Designing a minibinder for a greasy surface of a cyclin-dependent kinase

A surface rich in leucine, isoleucine and aromatic rings offers much to bury but few directional bonds to hold a partner in register. This was the problem posed by a site of helices and loops on a cyclin-dependent kinase from Rotaria sp. Silwood1. All structures and binding effects described here were computed, and none was measured.

Target sequence: MTRFLLVKSDVYELGEIIGQGAYGCVFKSRNVTTNETVAIKKMSILRTRDGLPPTVIREAALLKRVDKVDNDNLIKLKEVFTEQPSVDRQNIYFIFEYVERDLERYLKMHSPLDINQIRNFTQQLLTAVSVLHNHSIFHRDIKPQNILITNNGILKLADFGLAREYHEHKVFTTVVSYSIFLYVEPTIINSCISSS

Starting minibinder, 84 residues: GYEDLLEEVIEEAKKDPNLILFLFAIAILIVDLRFLQKKKRNKKLAKKIEKRLEEAEKAFKEYKKKKKSGGDGNPVIPPFLSFF

Predicted starting complex, target first:
């Protein structure tokens, strides 16, 4: 177990990496004061004269807006903080509630699902999508990794980095066209097939 | 309509976990379509979604047919992979 890094004045202990992306990693982590397990998305960014990249600012703003919706089927953002480890580097930390399994892992462990479970998960997913629609947000990156399932069987939609605000006048084609195609990584789906 | 397709996929998914992602994709397309129909201002996009749902229905029927004849040794590719 590699848990040597403490952040935010030693409040959070970063643990194992549970996800990776272009800008950084997601860590299974612990709040050392409350002993609560959390997920921490760490983004390490080069600082420029213009400040933070627009994509990072957009993601942070969207995550905060989604969190105000306060729905059980959307992943909870607990807090955001930053650190500047050097004059030319900025770290941004997003602290989320921790959920043990994504859909792919859940299906490997619990297949075959009975029909009530299938209907229930479908209803939960549609609740999350409908709530986002009511707030003019389209989730544009629905993947197995963005569908998380708690030990109690609660489905949580996560990773709103590609979600865009829906505006009736100007952004129809830009915002909605992605949801038509549903972006899915072929290798992940092949992994689900071959997991027999 | 499309709610009938959803029910049919649900019934098959209880015995075929490879259809879970396909089910979720279809469910989201249906919700997107109903949302756009409510707005009444995006008929072109709604027609695109209807076309995708028709294509998904065809892919699902082909998948079921191939799965029934699956004695030929070739892997049957789930509709989510072949269509989405």

The binder's second helix made most of the starting contacts, with smaller contributions from the first and third.

Round 1. Binder Phe80, a loop residue with no stable target contact, was mutated to Tyr. Predicted affinity was essentially unchanged, and the starting design remained the running best. The binder shifted, but the tyrosine also found no lasting partner, so its hydroxyl apparently added nothing.

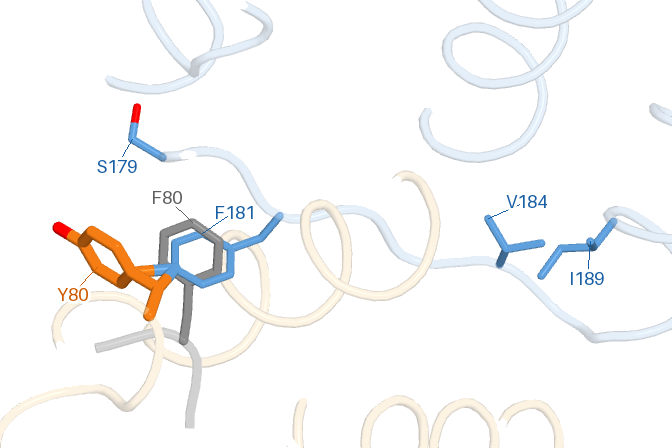
Phe80 to Tyr, with the old side chain gray, the new one orange, and target Ser179, Phe181, Val184 and Ile189 blue. Dashes in these pictures mark polar contacts in a single prediction; the text goes by what most predictions agree on, which may be fewer bonds.

Round 2. Binder Ile20, which lay in the second helix against target Leu107 and Ile118, was mutated to Tyr. The model indicated impaired binding, and the mutation was dropped. The variant could not be placed reliably. A long ring with a polar tip may have fitted poorly between these aliphatic side chains.

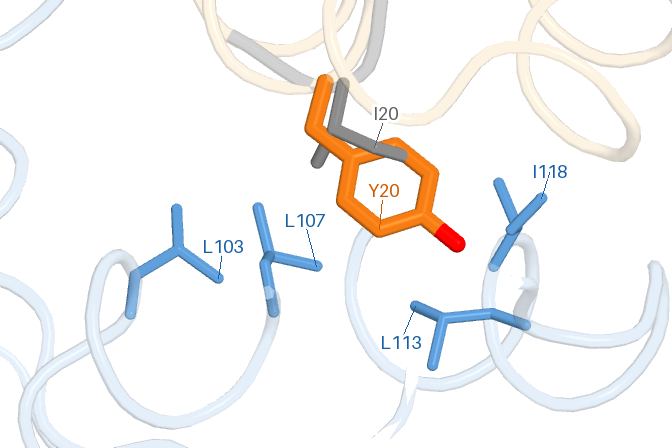
Ile20 to Tyr, with target Leu103, Leu107, Leu113 and Ile118.

Round 3. Binder Ile10, in the first helix and just grazing target Ile115, was mutated to Arg. Introducing it was predicted to weaken binding, so Ile10 stayed. No convincing bound arrangement emerged. A positive charge was plausibly unwelcome beside the target's nonpolar Ile115 and like-charged Arg119.

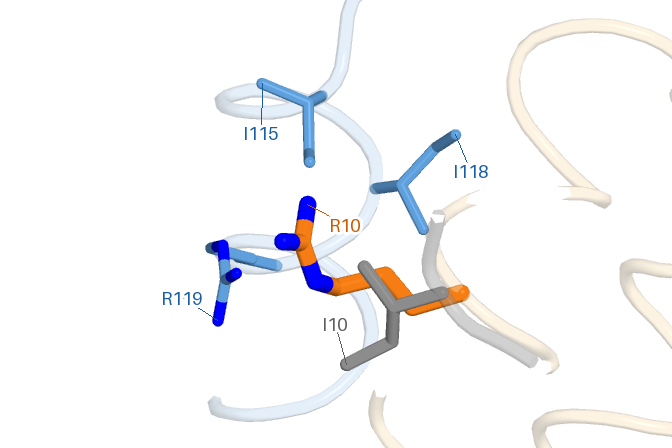
Ile10 to Arg, with target Ile115, Ile118 and Arg119.

Round 4. Binder Phe35, in the second helix among target His133, Phe138 and Tyr166, was mutated to Ile. With this in place, the target was predicted to be engaged worse than by the running best, and Phe35 was retained. The variant's placement was uncertain, but a short, branched side chain probably could not replace a flat ring in this aromatic cluster.

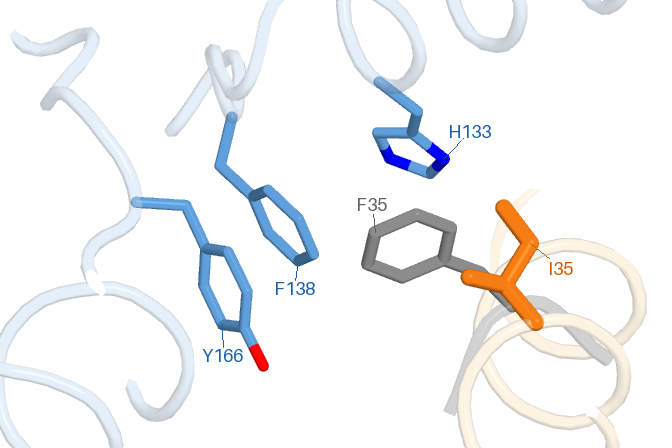
Phe35 to Ile, with target His133, Phe138 and Tyr166.

Round 5. Binder Phe80, still without a steady partner in its loop, was mutated to Met. For predicted binding this was inconsequential, and it was not kept. The pose moved, yet methionine likewise made no persistent contact, suggesting that the position mattered little at this stage.

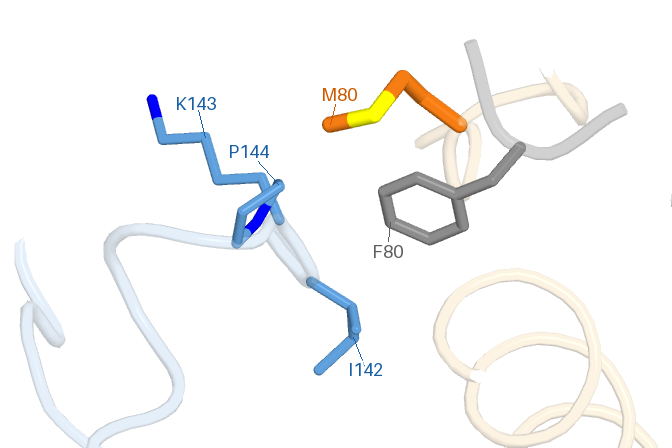
Phe80 to Met, with target Ile142, Lys143 and Pro144.

Round 6. Binder Ile49, in the third helix and lacking any stable target contact, was mutated to Leu. Computed affinity stayed about level, so the running best stood. Although the binder moved, leucine also remained unengaged, and swapping isomers presumably changed little that the target could sense.

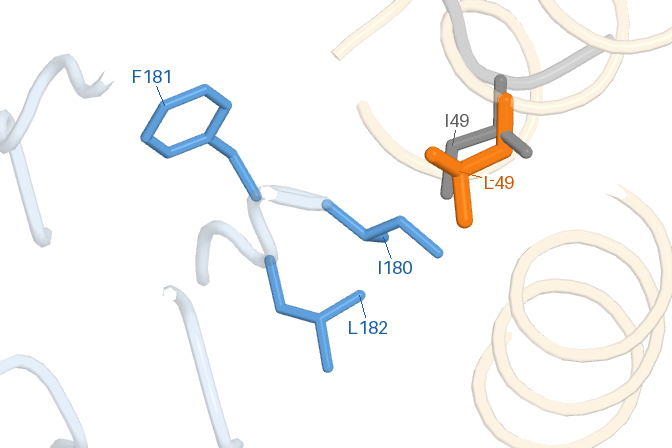
Ile49 to Leu, with target Ile180, Phe181 and Leu182.

Round 7. Binder Leu21, which rested on target Leu103 and Pro144 from the second helix, was mutated to Tyr. The model indicated greatly improved binding, and this became the running best. Tyrosine kept both contacts and reached target Leu107. As the binder resettled, its Glu11 formed a salt bridge with target Arg119, its Ala13 and Val31 met target Ile118 and Val129 respectively, and its Ile20 left target Ile118. The gain may have owed more to this reseating than to the ring's own contacts.

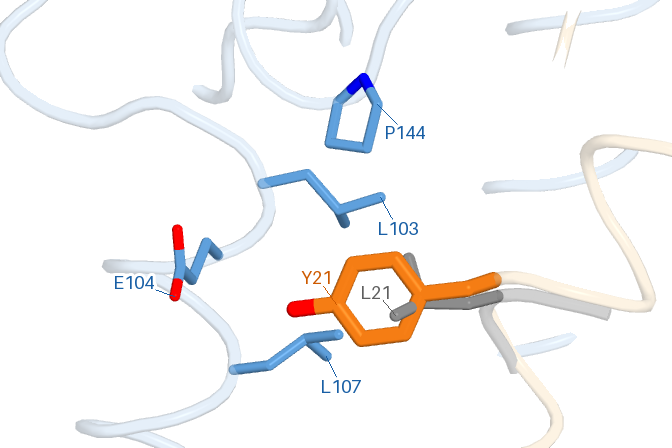
Leu21 to Tyr, with target Leu103, Glu104, Leu107 and Pro144.

Round 8. Binder Ile10, now pressed against target Ile115 and Arg119, was mutated to Lys. Introducing it was expected to weaken binding severely, and it was rejected. No dependable pose was found. As with arginine, the likely cost was trading a nonpolar contact for a positive charge near target Arg119.

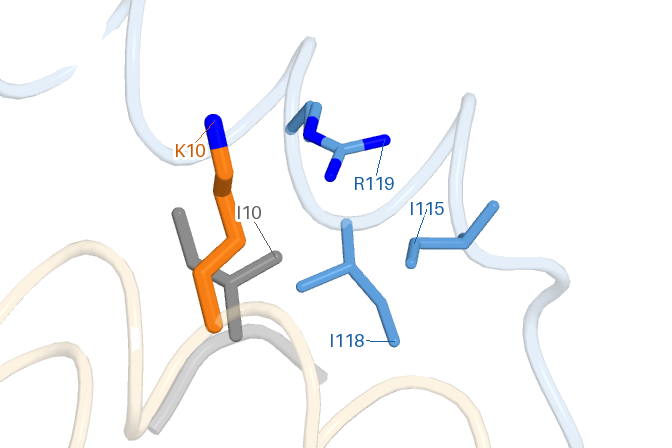
Ile10 to Lys, with target Ile115, Ile118 and Arg119.

Round 9. Binder Ala27, in the second helix against target Leu126, was mutated to Asn. With it in place, modelled engagement was far worse than for the running best, so Ala27 stayed. Asparagine touched target Thr122 as well as Leu126, but the binder shifted and lost contacts, including the salt bridge to target Arg119. A larger, polar amide was probably hard to bury where a methyl had sufficed.

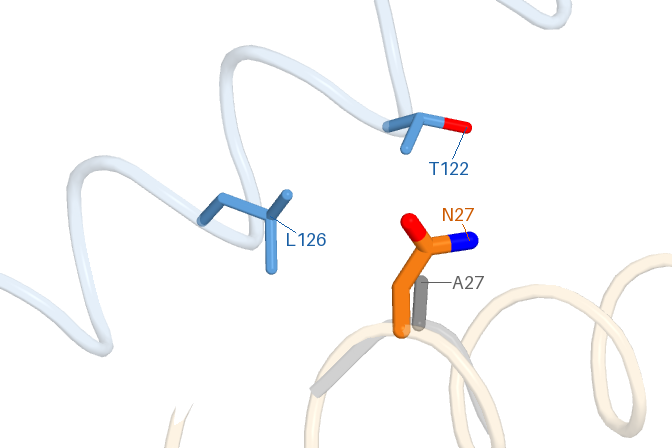
Ala27 to Asn, with target Thr122 and Leu126.

Round 10. Binder Leu45, in the third helix and by then without a firm target contact, was mutated to Ile. For computed binding this made little difference, and it was set aside. Isoleucine brushed target Val184, while contacts elsewhere with target Pro112 and Val129 lapsed. These exchanges seemed to have little net effect.

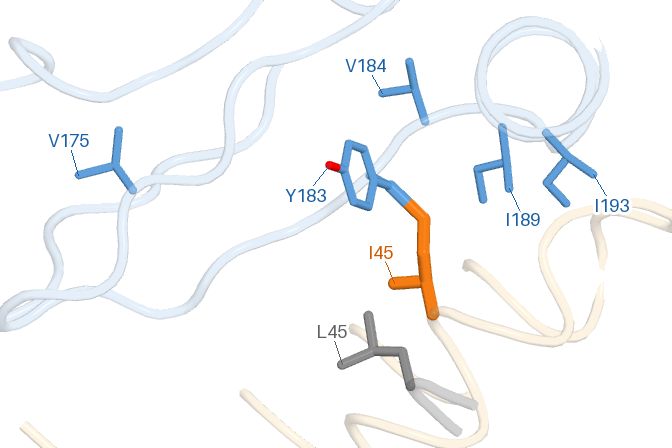
Leu45 to Ile, with target Val175, Tyr183, Val184, Ile189 and Ile193.

Round 11. Binder Tyr21, which covered target Leu103, Leu107 and Pro144, was mutated to Ala. Predicted affinity was about the same, and Tyr21 was carried forward. Alanine only skimmed target Leu103 and Pro144, while binder Ile20 exchanged target Leu113 for Ile118. The ring thus appeared dispensable. Perhaps removing leucine had been the useful part of round 7, although the contacts did not show why.

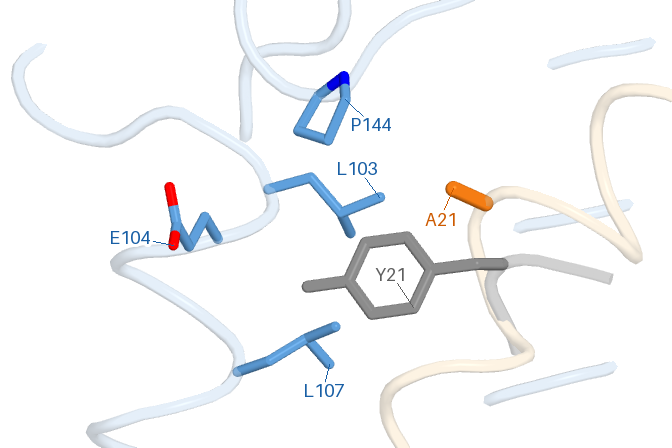
Tyr21 to Ala, with target Leu103, Glu104, Leu107 and Pro144.

Round 12. Binder Ala13, in the first helix against target Ile118, was mutated to Val. The model indicated largely unaltered binding, leaving the running best in place. Valine held the same partner, and the shifted binder gained target Ile147 but lost contacts with target Pro112 and Leu113. Gains and losses may have cancelled.

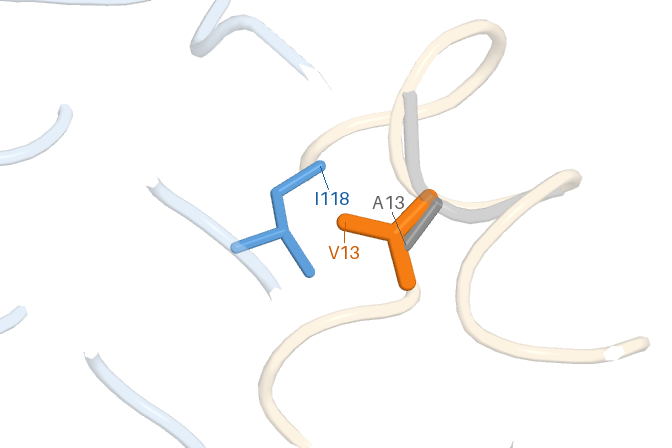
Ala13 to Val, with target Ile118.

Round 13. Binder Pro17, early in the second helix and touching target Ser111 and Pro112, was mutated to Thr. Introducing it was predicted to improve binding, and it joined Tyr21 in the running best. Threonine lay against target Leu107 and Ser111 and hydrogen-bonded to the serine. Its mix of methyl and hydroxyl plausibly suited this border between greasy and polar surface. Binder Phe24 also reached target Ile147, although the binder's Glu11 salt bridge and its Ala13 and Val31 contacts were lost.

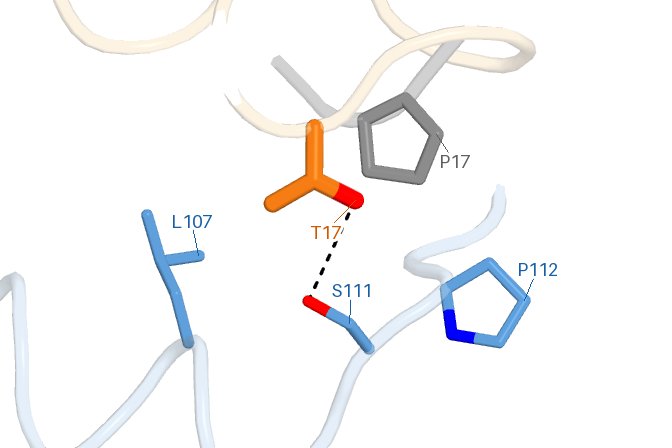
Pro17 to Thr, with target Leu107, Ser111 and Pro112.

Round 14. Binder Phe35, then against target His133 and Phe138, was mutated to Val. With valine in place, predicted engagement was poorer than for the running best, and the mutation was discarded. Valine kept only target His133, while binder Leu36 lost target Phe138 and binder Lys14 lost target Ile115. Like isoleucine, valine probably lacked the ring's reach and flat face.

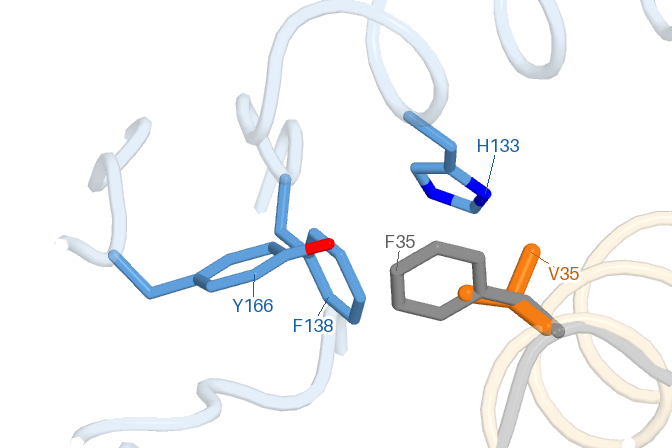
Phe35 to Val, with target His133, Phe138 and Tyr166.

Round 15. Binder Lys14, which leaned on target Ile115 from the first helix, was mutated to Ala. For predicted binding this was beneficial, and it entered the running best. Alanine preserved that contact, binder Ala13 regained target Ile118, and binder Phe24 released target Ile147. A small, helix-favoring residue may have covered this nonpolar spot without the cost of confining a flexible, charged chain.

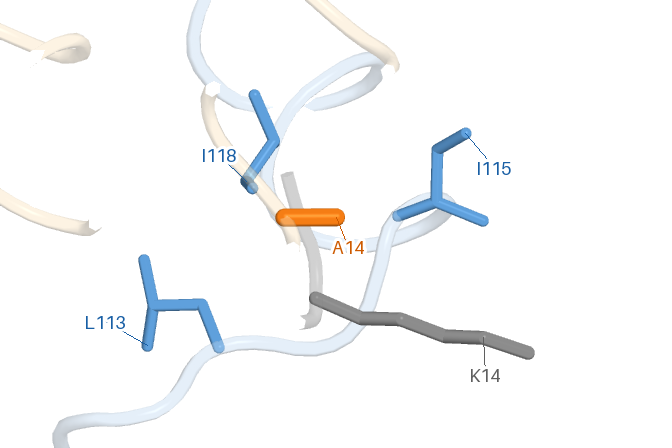
Lys14 to Ala, with target Leu113, Ile115 and Ile118.

Round 16. Binder Arg52, in the third helix with no consistent target contact, was mutated to Val. Modelled affinity was roughly unchanged, and Arg52 stayed. The pose shifted and valine lightly touched target Cys192, apparently too little to matter.

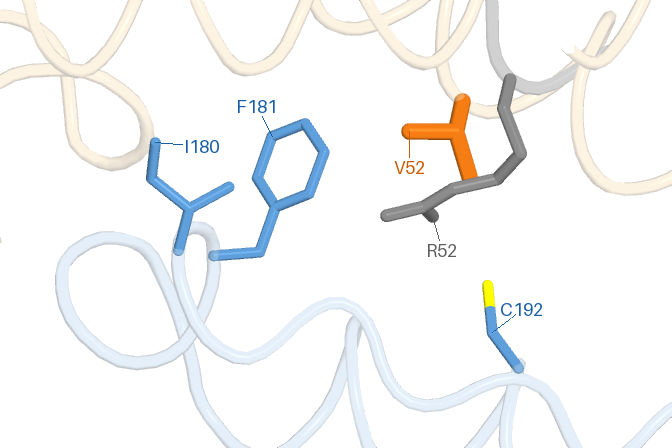
Arg52 to Val, with target Ile180, Phe181 and Cys192.

The best design overall combined Lys14 to Ala, Pro17 to Thr and Leu21 to Tyr. It was predicted to bind far better than the start, with a confidently modelled interface.

Final sequence: GYEDLLEEVIEEAAKDTNLIYFLFAIAILIVDLRFLQKKKRNKKLAKKIEKRLEEAEKAFKEYKKKKKSGGDGNPVIPPFLSFF

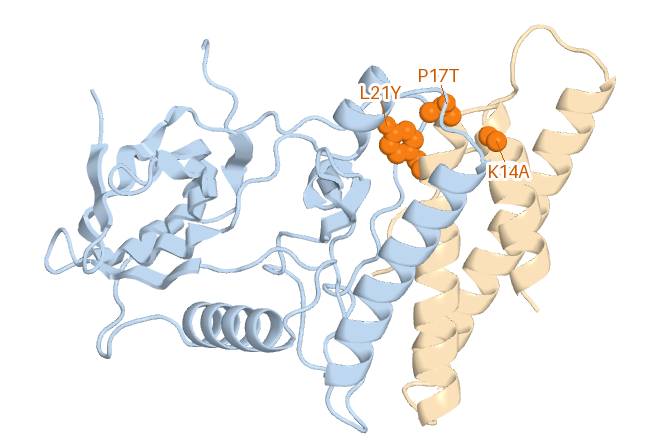
The final complex, with the target pale blue, the binder pale orange and the mutated side chains as orange spheres.

The predictions favored a largely nonpolar second helix as the core of the interface. Binder Ile20, Phe24, Ile28 and Val31 covered the target's leucine-rich surface, and binder Asp32 hydrogen-bonded to target His133, though of these only Ile20 was tested. On that helix they preferred threonine at 17 for target Ser111, small alanine at 27 for target Leu126, and an aromatic ring at 35 for target His133, Phe138 and Tyr166. Binder position 21 fared better with tyrosine than leucine, but alanine served about as well.

On the first helix, the predictions favored uncharged Ile10 and Ala14 facing target Ile115. The mutations tried in the third helix and at loop position 80 made little difference. The binder changes they argued against were positive charge at 10, a bulky tyrosine at 20, a polar amide at 27, and branched aliphatic replacements for the ring at 35.